The target is a transcobalamin-like C-terminal domain-containing protein from Leptonema illini: MQPIRIILTGLIALTLLQCGKEPSAPQTSGEVTVEITGKTLTGTIVSGATLLETMDKLKAAGQIQFEASGTGEMTMVDSLNGQKNEGAGDTKRNWLYAHNGKLSPLGIGQLKLNPGDRITWCFVLWQDRESCK

The starting binder is a nanobody: QVQLVESGGGLVQAGGSLRLSCAASGFTFSDGWIHWYRQAPGKEREWVAAIIVIIGFTHYADSVKGRFTISRDNAKNTVYLQMNSLKPEDTAVYYCNVYLGPHYGYYKTYWGQGTQVTVSA

A model of the two together, with the target as the first chain:
Amino acid sequence: MQPIRIILTGLIALTLLQCGKEPSAPQTSGEVTVEITGKTLTGTIVSGATLLETMDKLKAAGQIQFEASGTGEMTMVDSLNGQKNEGAGDTKRNWLYAHNGKLSPLGIGQLKLNPGDRITWCFVLWQDRESCK
Amino acid sequence: QVQLVESGGGLVQAGGSLRLSCAASGFTFSDGWIHWYRQAPGKEREWVAAIIVIIGFTHYADSVKGRFTISRDNAKNTVYLQMNSLKPEDTAVYYCNVYLGPHYGYYKTYWGQGTQVTVSA
């Protein structure tokens, strides 16, 4: 029975690297699900990581391509896996995403994630944005 | 031109309530993705809540869930932030914001001038 001591050794080393401020609680890590046009990917995060950070990791691992504009909290996706936003107007499809089944108005640099969260990317007409779940 | 005007701020005791208003013009209100942010002195701006006006979907920061409610009045082109159970840490200038994304031709964000909320202990 060898369950906890190996984990505690790793956590002890990480805890020592946090000198300079007494943490009130350890950060949690886990997985998030990112679905793009029916393809499901798994990202690994520490609780409170942004969607942008998660997508950057998936891109660095070669699992997605995306381009974004803006900075920090105002970062918005321009293209995903080679499909660019089509632009302005009611007949144009653009990238939107849902967070846990609910269309999100947040930039990808603004949304903070927790383990177990689900992101669904949708390429839709503006009139169809409610279908993004 | 896009314009957002906040009102309804003031001084209130802890445990009290305020309702902020954000009057919007210069864009089709029903297409608005409208946010509240706040900034306390010496701190970074913090996102508070958002509403997708057409469908009424609401989103909240964890720090305000269960205490704050964002809503809209389409006839008045106005978004509200009802703030209940106020705490001293809610003291900040509150800003209304709207994103206009690719459907409107480019990603732009527009800010109001802010309204002060002060919560005394």

Numbering runs sequentially along each chain, and residues belong to the binder unless marked as the target's. Every structure and effect described here comes from prediction rather than measurement.

The site consists mostly of loops. It offers nonpolar surfaces at target M74, M76, L96, P105, L106 and W126, backbone hydrogen-bond partners at target A88 and G89, and positive charges at target K102 and R129.

## Variant 1

What do W33F in CDR1 and P102S, H103S and Y107F in CDR3 do together?

Result: Computed binding drops sharply. Originally, W33 rests against target L96, P105 and W126, while P102, H103 and Y107 hydrogen-bond to target A88, D90 and N85, respectively. The mutations shrink side chains and remove the tyrosine hydroxyl, but no reliable pose emerges to show which loss matters.

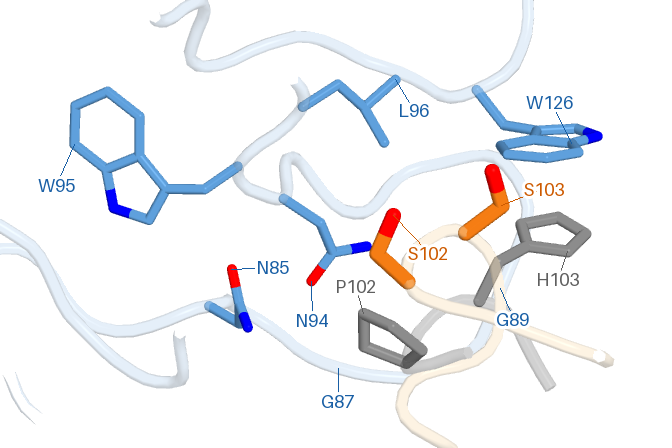
H103S and P102S are overlaid on the earlier pose near target N85, N94 and W126, with old side chains gray, new ones orange and target residues blue. In every panel, a dashed line is a polar contact in that particular model; a bond that most other predictions lack is treated as absent in the text.

## Variant 2

How does I55D in CDR2 fare with Y99I, P102D and H103T in CDR3?

Result: This variant is predicted to bind more weakly than the start. I55 originally touches target E130, which aspartate might repel, and the side chains that hydrogen-bond to target E73 (Y99) and D90 (H103) are replaced. The new pose is uncertain, leaving the cause open.

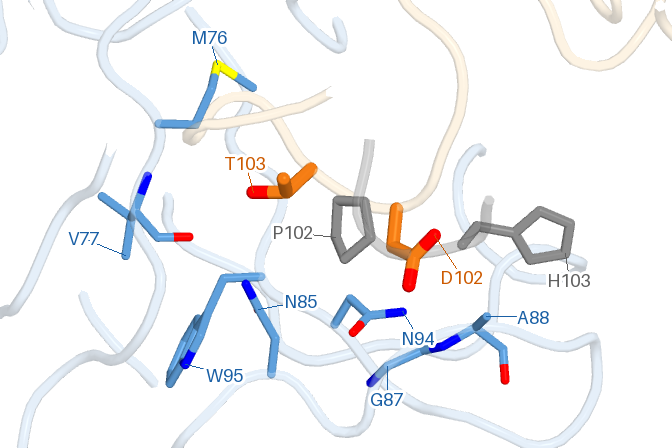
H103T and P102D are overlaid on the earlier pose near target N85, A88 and N94.

## Variant 3

What about P102D alone?

Result: Predicted binding is much weaker. Proline lies against target N85 and N94, its backbone hydrogen-bonded to target A88. The variant cannot be placed reliably, but proline's rigid ring may help shape this version of CDR3.

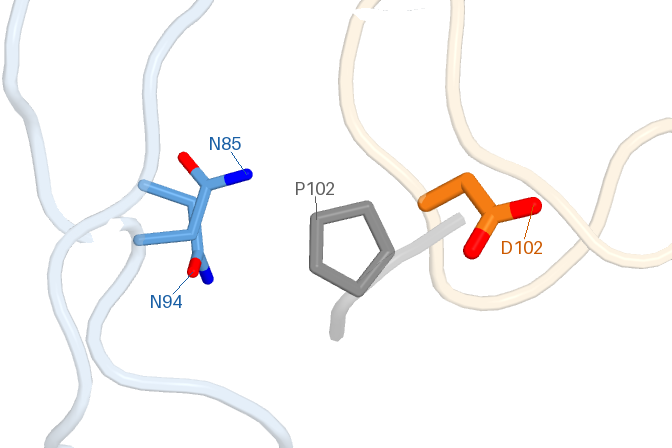
P102D is overlaid on the earlier pose beside target N85 and N94.

## Variant 4

What does Y107I do?

Result: Computed binding goes far down, so the start remains the best design so far. Y107 touches target M76 and hydrogen-bonds to target N85 and the V77 backbone. Isoleucine's side chain cannot make those bonds, a plausible cost here, though its position is uncertain.

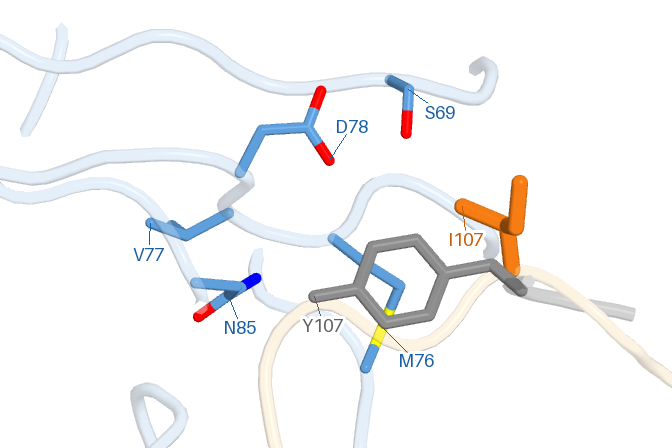
Y107I is overlaid on the earlier pose near target M76, V77 and N85.

## Variant 5

What follows from I54E and F57D in CDR2, plus Y106F and T109G in CDR3?

Result: The variant is predicted to bind much more tightly and becomes the best design so far. Where I54 and F57 simply leaned on target R129 and K102, E54 and D57 form salt bridges with them. Y106 had no lasting contact, whereas F106 nestles against target N94, L96 and W126. G109 gives up a faint contact with target M74.

The binder also shifts, bringing framework Y37 and W47 against target M74 and E73, while D31 loses its bonds to target W126 and R129. Charge pairing and aromatic packing may both help, but their effects are not separated.

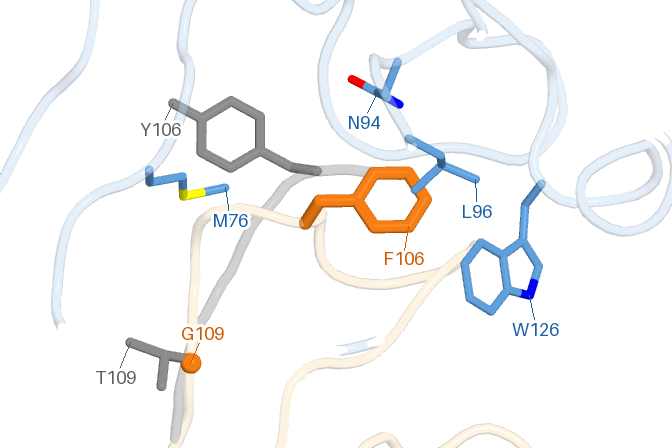
Y106F and T109G appear with target M76, N94, L96 and W126, the old binder overlaid on the new pose.

## Variant 6

How does Y107I fare in this new background?

Result: Computed binding goes down. Either side chain contacts target M76, but with isoleucine present, neighbouring F106 leaves target N94, L96 and W126. The cost therefore seems indirect.

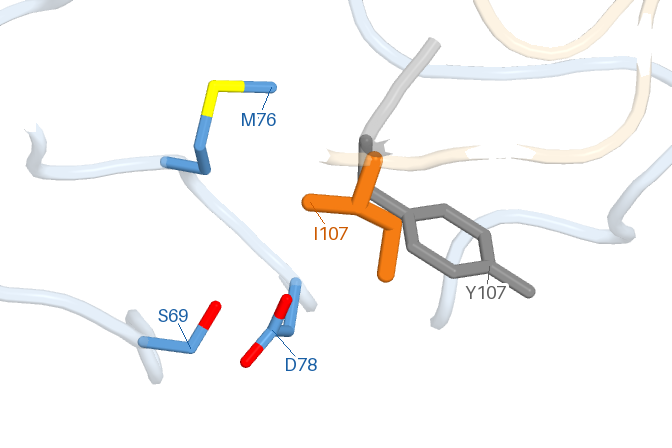
Y107I is shown with target S69, M76 and D78.

## Variant 7

What happens with D31W and H35L in CDR1, plus G101I and F106L in CDR3?

Result: Much weaker binding is predicted. Leucine can reproduce neither the hydrogen bond from H35 to the target P105 backbone nor the flat ring of F106. D31 and G101 only graze target W126, and larger residues might crowd it. Without a dependable pose, these remain possibilities.

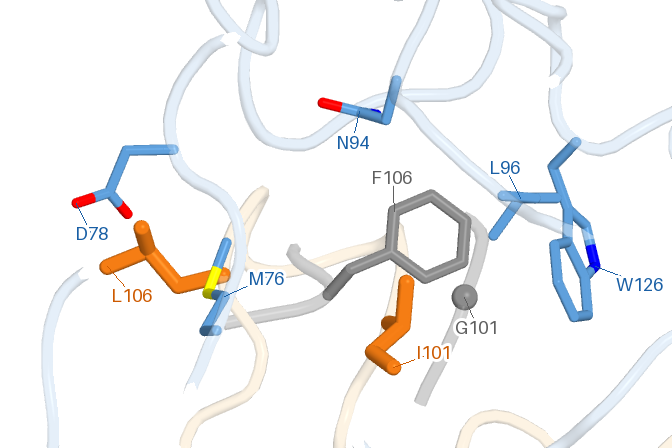
F106L and G101I are shown with target N94, L96 and W126.

## Variant 8

What is the effect of D31S, H59S, P102V and Y104F, spread across the CDRs?

Result: Computed binding falls steeply. Beforehand, H59 covers target P105 and L106, and P102 meets target G89 and W126, while D31 and Y104 make only marginal contact. Losing histidine or proline may be responsible, but the variant's placement is unresolved.

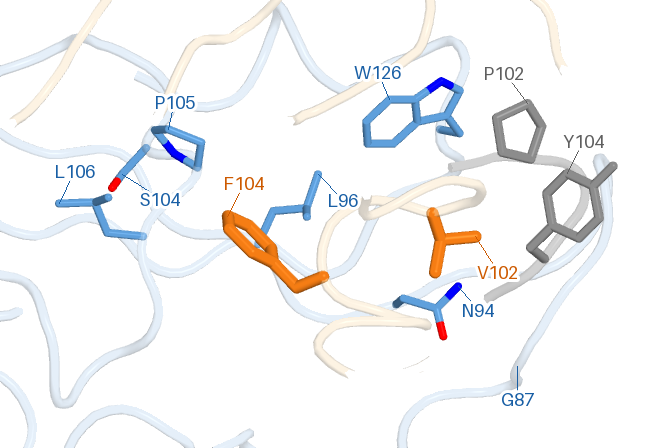
P102V and Y104F are overlaid on the earlier pose near target N94, L96 and W126.

## Variant 9

What does E54W do in CDR2?

Result: The variant is predicted to bind far more weakly. Bulky, neutral tryptophan cannot keep the salt bridge to target R129. No trustworthy pose results, so lost charge and added bulk are both candidate causes.

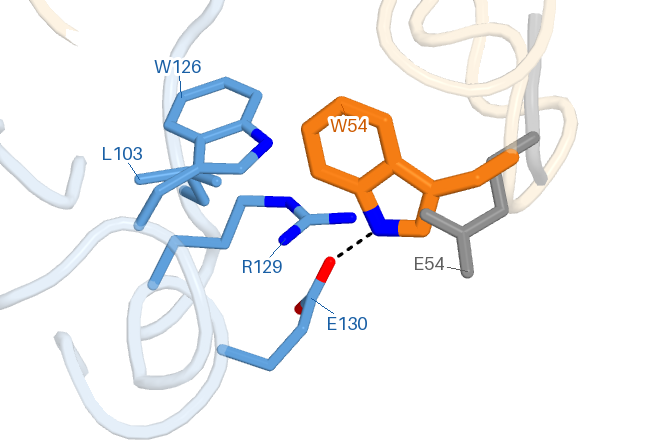
E54W is shown with target W126, R129 and E130.

## Variant 10

How does P102I affect the design?

Result: Predicted binding weakens greatly. Proline's backbone hydrogen bond to target G89 and contact with target W126 give way to isoleucine against target N94. D57 also loses its salt bridge, and F106 some packing, suggesting that the disturbance spreads.

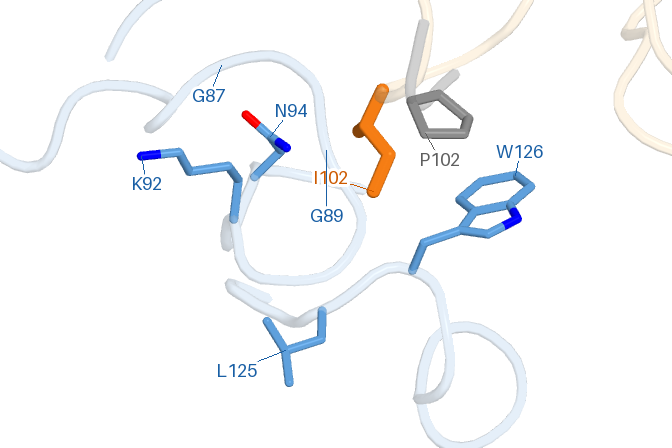
P102I appears near target G89, N94 and W126, the old binder overlaid on the new pose.

## Variant 11

What about Y104F alone?

Result: Computed binding goes up, and the mutation is carried forward. With or without its hydroxyl, this CDR3 ring only brushes target A88, so the contacts do not explain the gain.

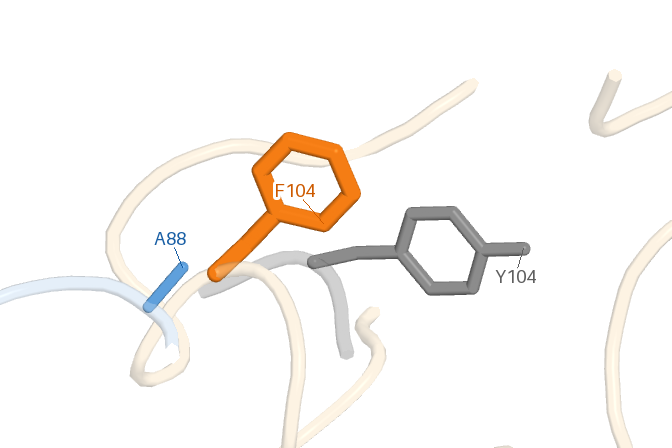
Y104F is shown beside target A88.

## Variant 12

What comes of combining D31N, E54M, F104L and Y107R?

Result: Predicted binding is far below that of variant 11. R107 gains a salt bridge to target D78 and rests on target M76, but M54 forfeits the bridge to target R129. Positions 31 and 104 stay peripheral. As in variant 9, losing the acid may matter, although it is not isolated here.

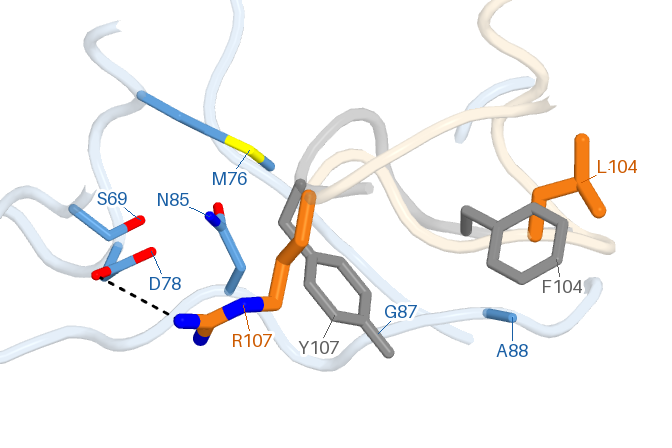
Y107R and F104L are shown with target M76, D78 and A88.

## Variant 13

How do D31L and W33I in CDR1 combine with I52M and H59W in CDR2?

Result: There is a large fall in computed binding. W33 spans target L96, L103, S104, P105 and W126, whereas I33 scarcely reaches target P105. In the shifted pose, L31 has no stable partner, while M52 and W59 pick up target L103 and K102. Those additions may not make up for the broad ring of W33.

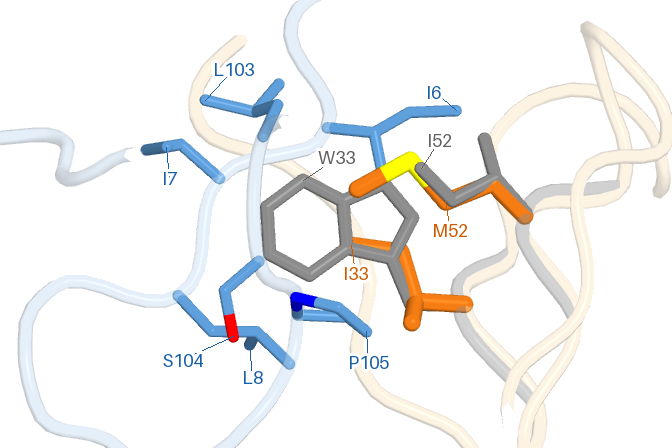
W33I and I52M appear near target L103, S104 and P105, the old binder overlaid on the new pose.

## Variant 14

What does K108N do in CDR3?

Result: The design is predicted to bind much more weakly. Neither residue has a persistent target contact. Elsewhere, P102 gains contacts with target N85, A88 and N94, while W33 and W47 lose packing against target S104 and E73. These mixed changes give no clear explanation.

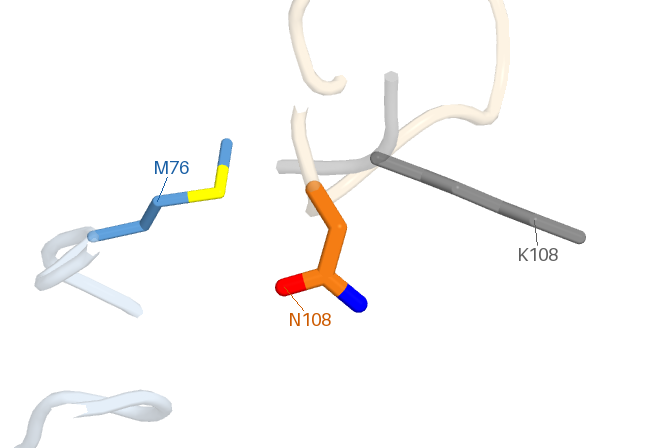
K108N is shown with target M76.

## Variant 15

What happens when CDR3 takes Y99I, L100T, P102D and Y107I?

Result: Computed binding rises over variant 11, and these mutations are kept. Position 99 moves from target M76 to W126, which T100 now skims. I107 settles against target S69 and M74, where tyrosine only grazed target M76 and N85. D102 lacks proline's backbone hydrogen bond to target G89, but G101 now supplies one, and D31 regains its salt bridge to target R129.

P102D and Y107I each lower computed binding alone in earlier backgrounds, so a rearranged loop probably accommodates them here.

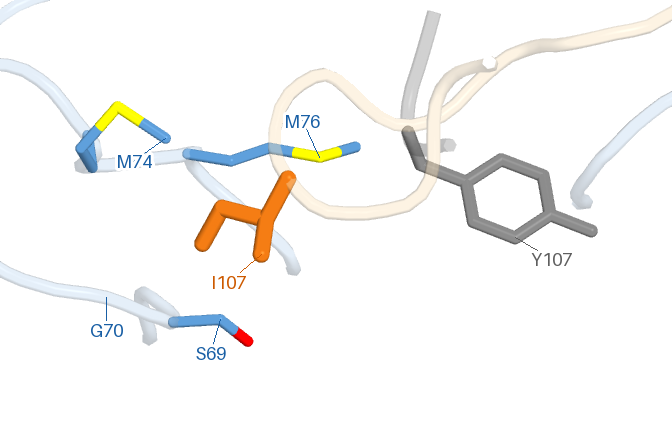
Y107I appears near target S69, M74 and M76, the old binder overlaid on the new pose.

## What this target wants

Variant 15 is the best overall, predicted to bind far more tightly than the start: QVQLVESGGGLVQAGGSLRLSCAASGFTFSDGWIHWYRQAPGKEREWVAAIIVEIGDTHYADSVKGRFTISRDNAKNTVYLQMNSLKPEDTAVYYCNVITGDHFGFIKGYWGQGTQVTVSA

It carries I54E, F57D, Y99I, L100T, P102D, Y104F, Y106F, Y107I and T109G.

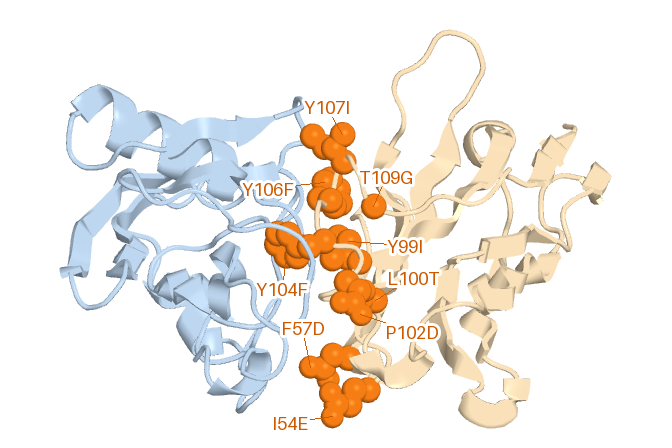
The whole complex shows the target in pale blue, the binder in pale orange and mutated side chains as orange spheres.

The predictions favor a broad aromatic at position 33 against target L96, P105 and W126, supported by H35 and H59 around target P105 and L106. They also favor acids at 54 and 57, facing target R129 and K102.

In CDR3, the favored arrangement combines a backbone hydrogen bond to target G89 with nonpolar packing by I99, F104 and I107. F104 ends up against target M76, N94, L96 and W126, while F106 moves to target Q110. Framework aromatics Y37, W47 and W111 cover target M74 and L106.

The predictions argue against replacing E54 with a neutral side chain, swapping K108 for asparagine, or changing P102 or Y107 in isolation. Shrinking W33 also looks unfavorable, though that evidence comes only from combined mutations.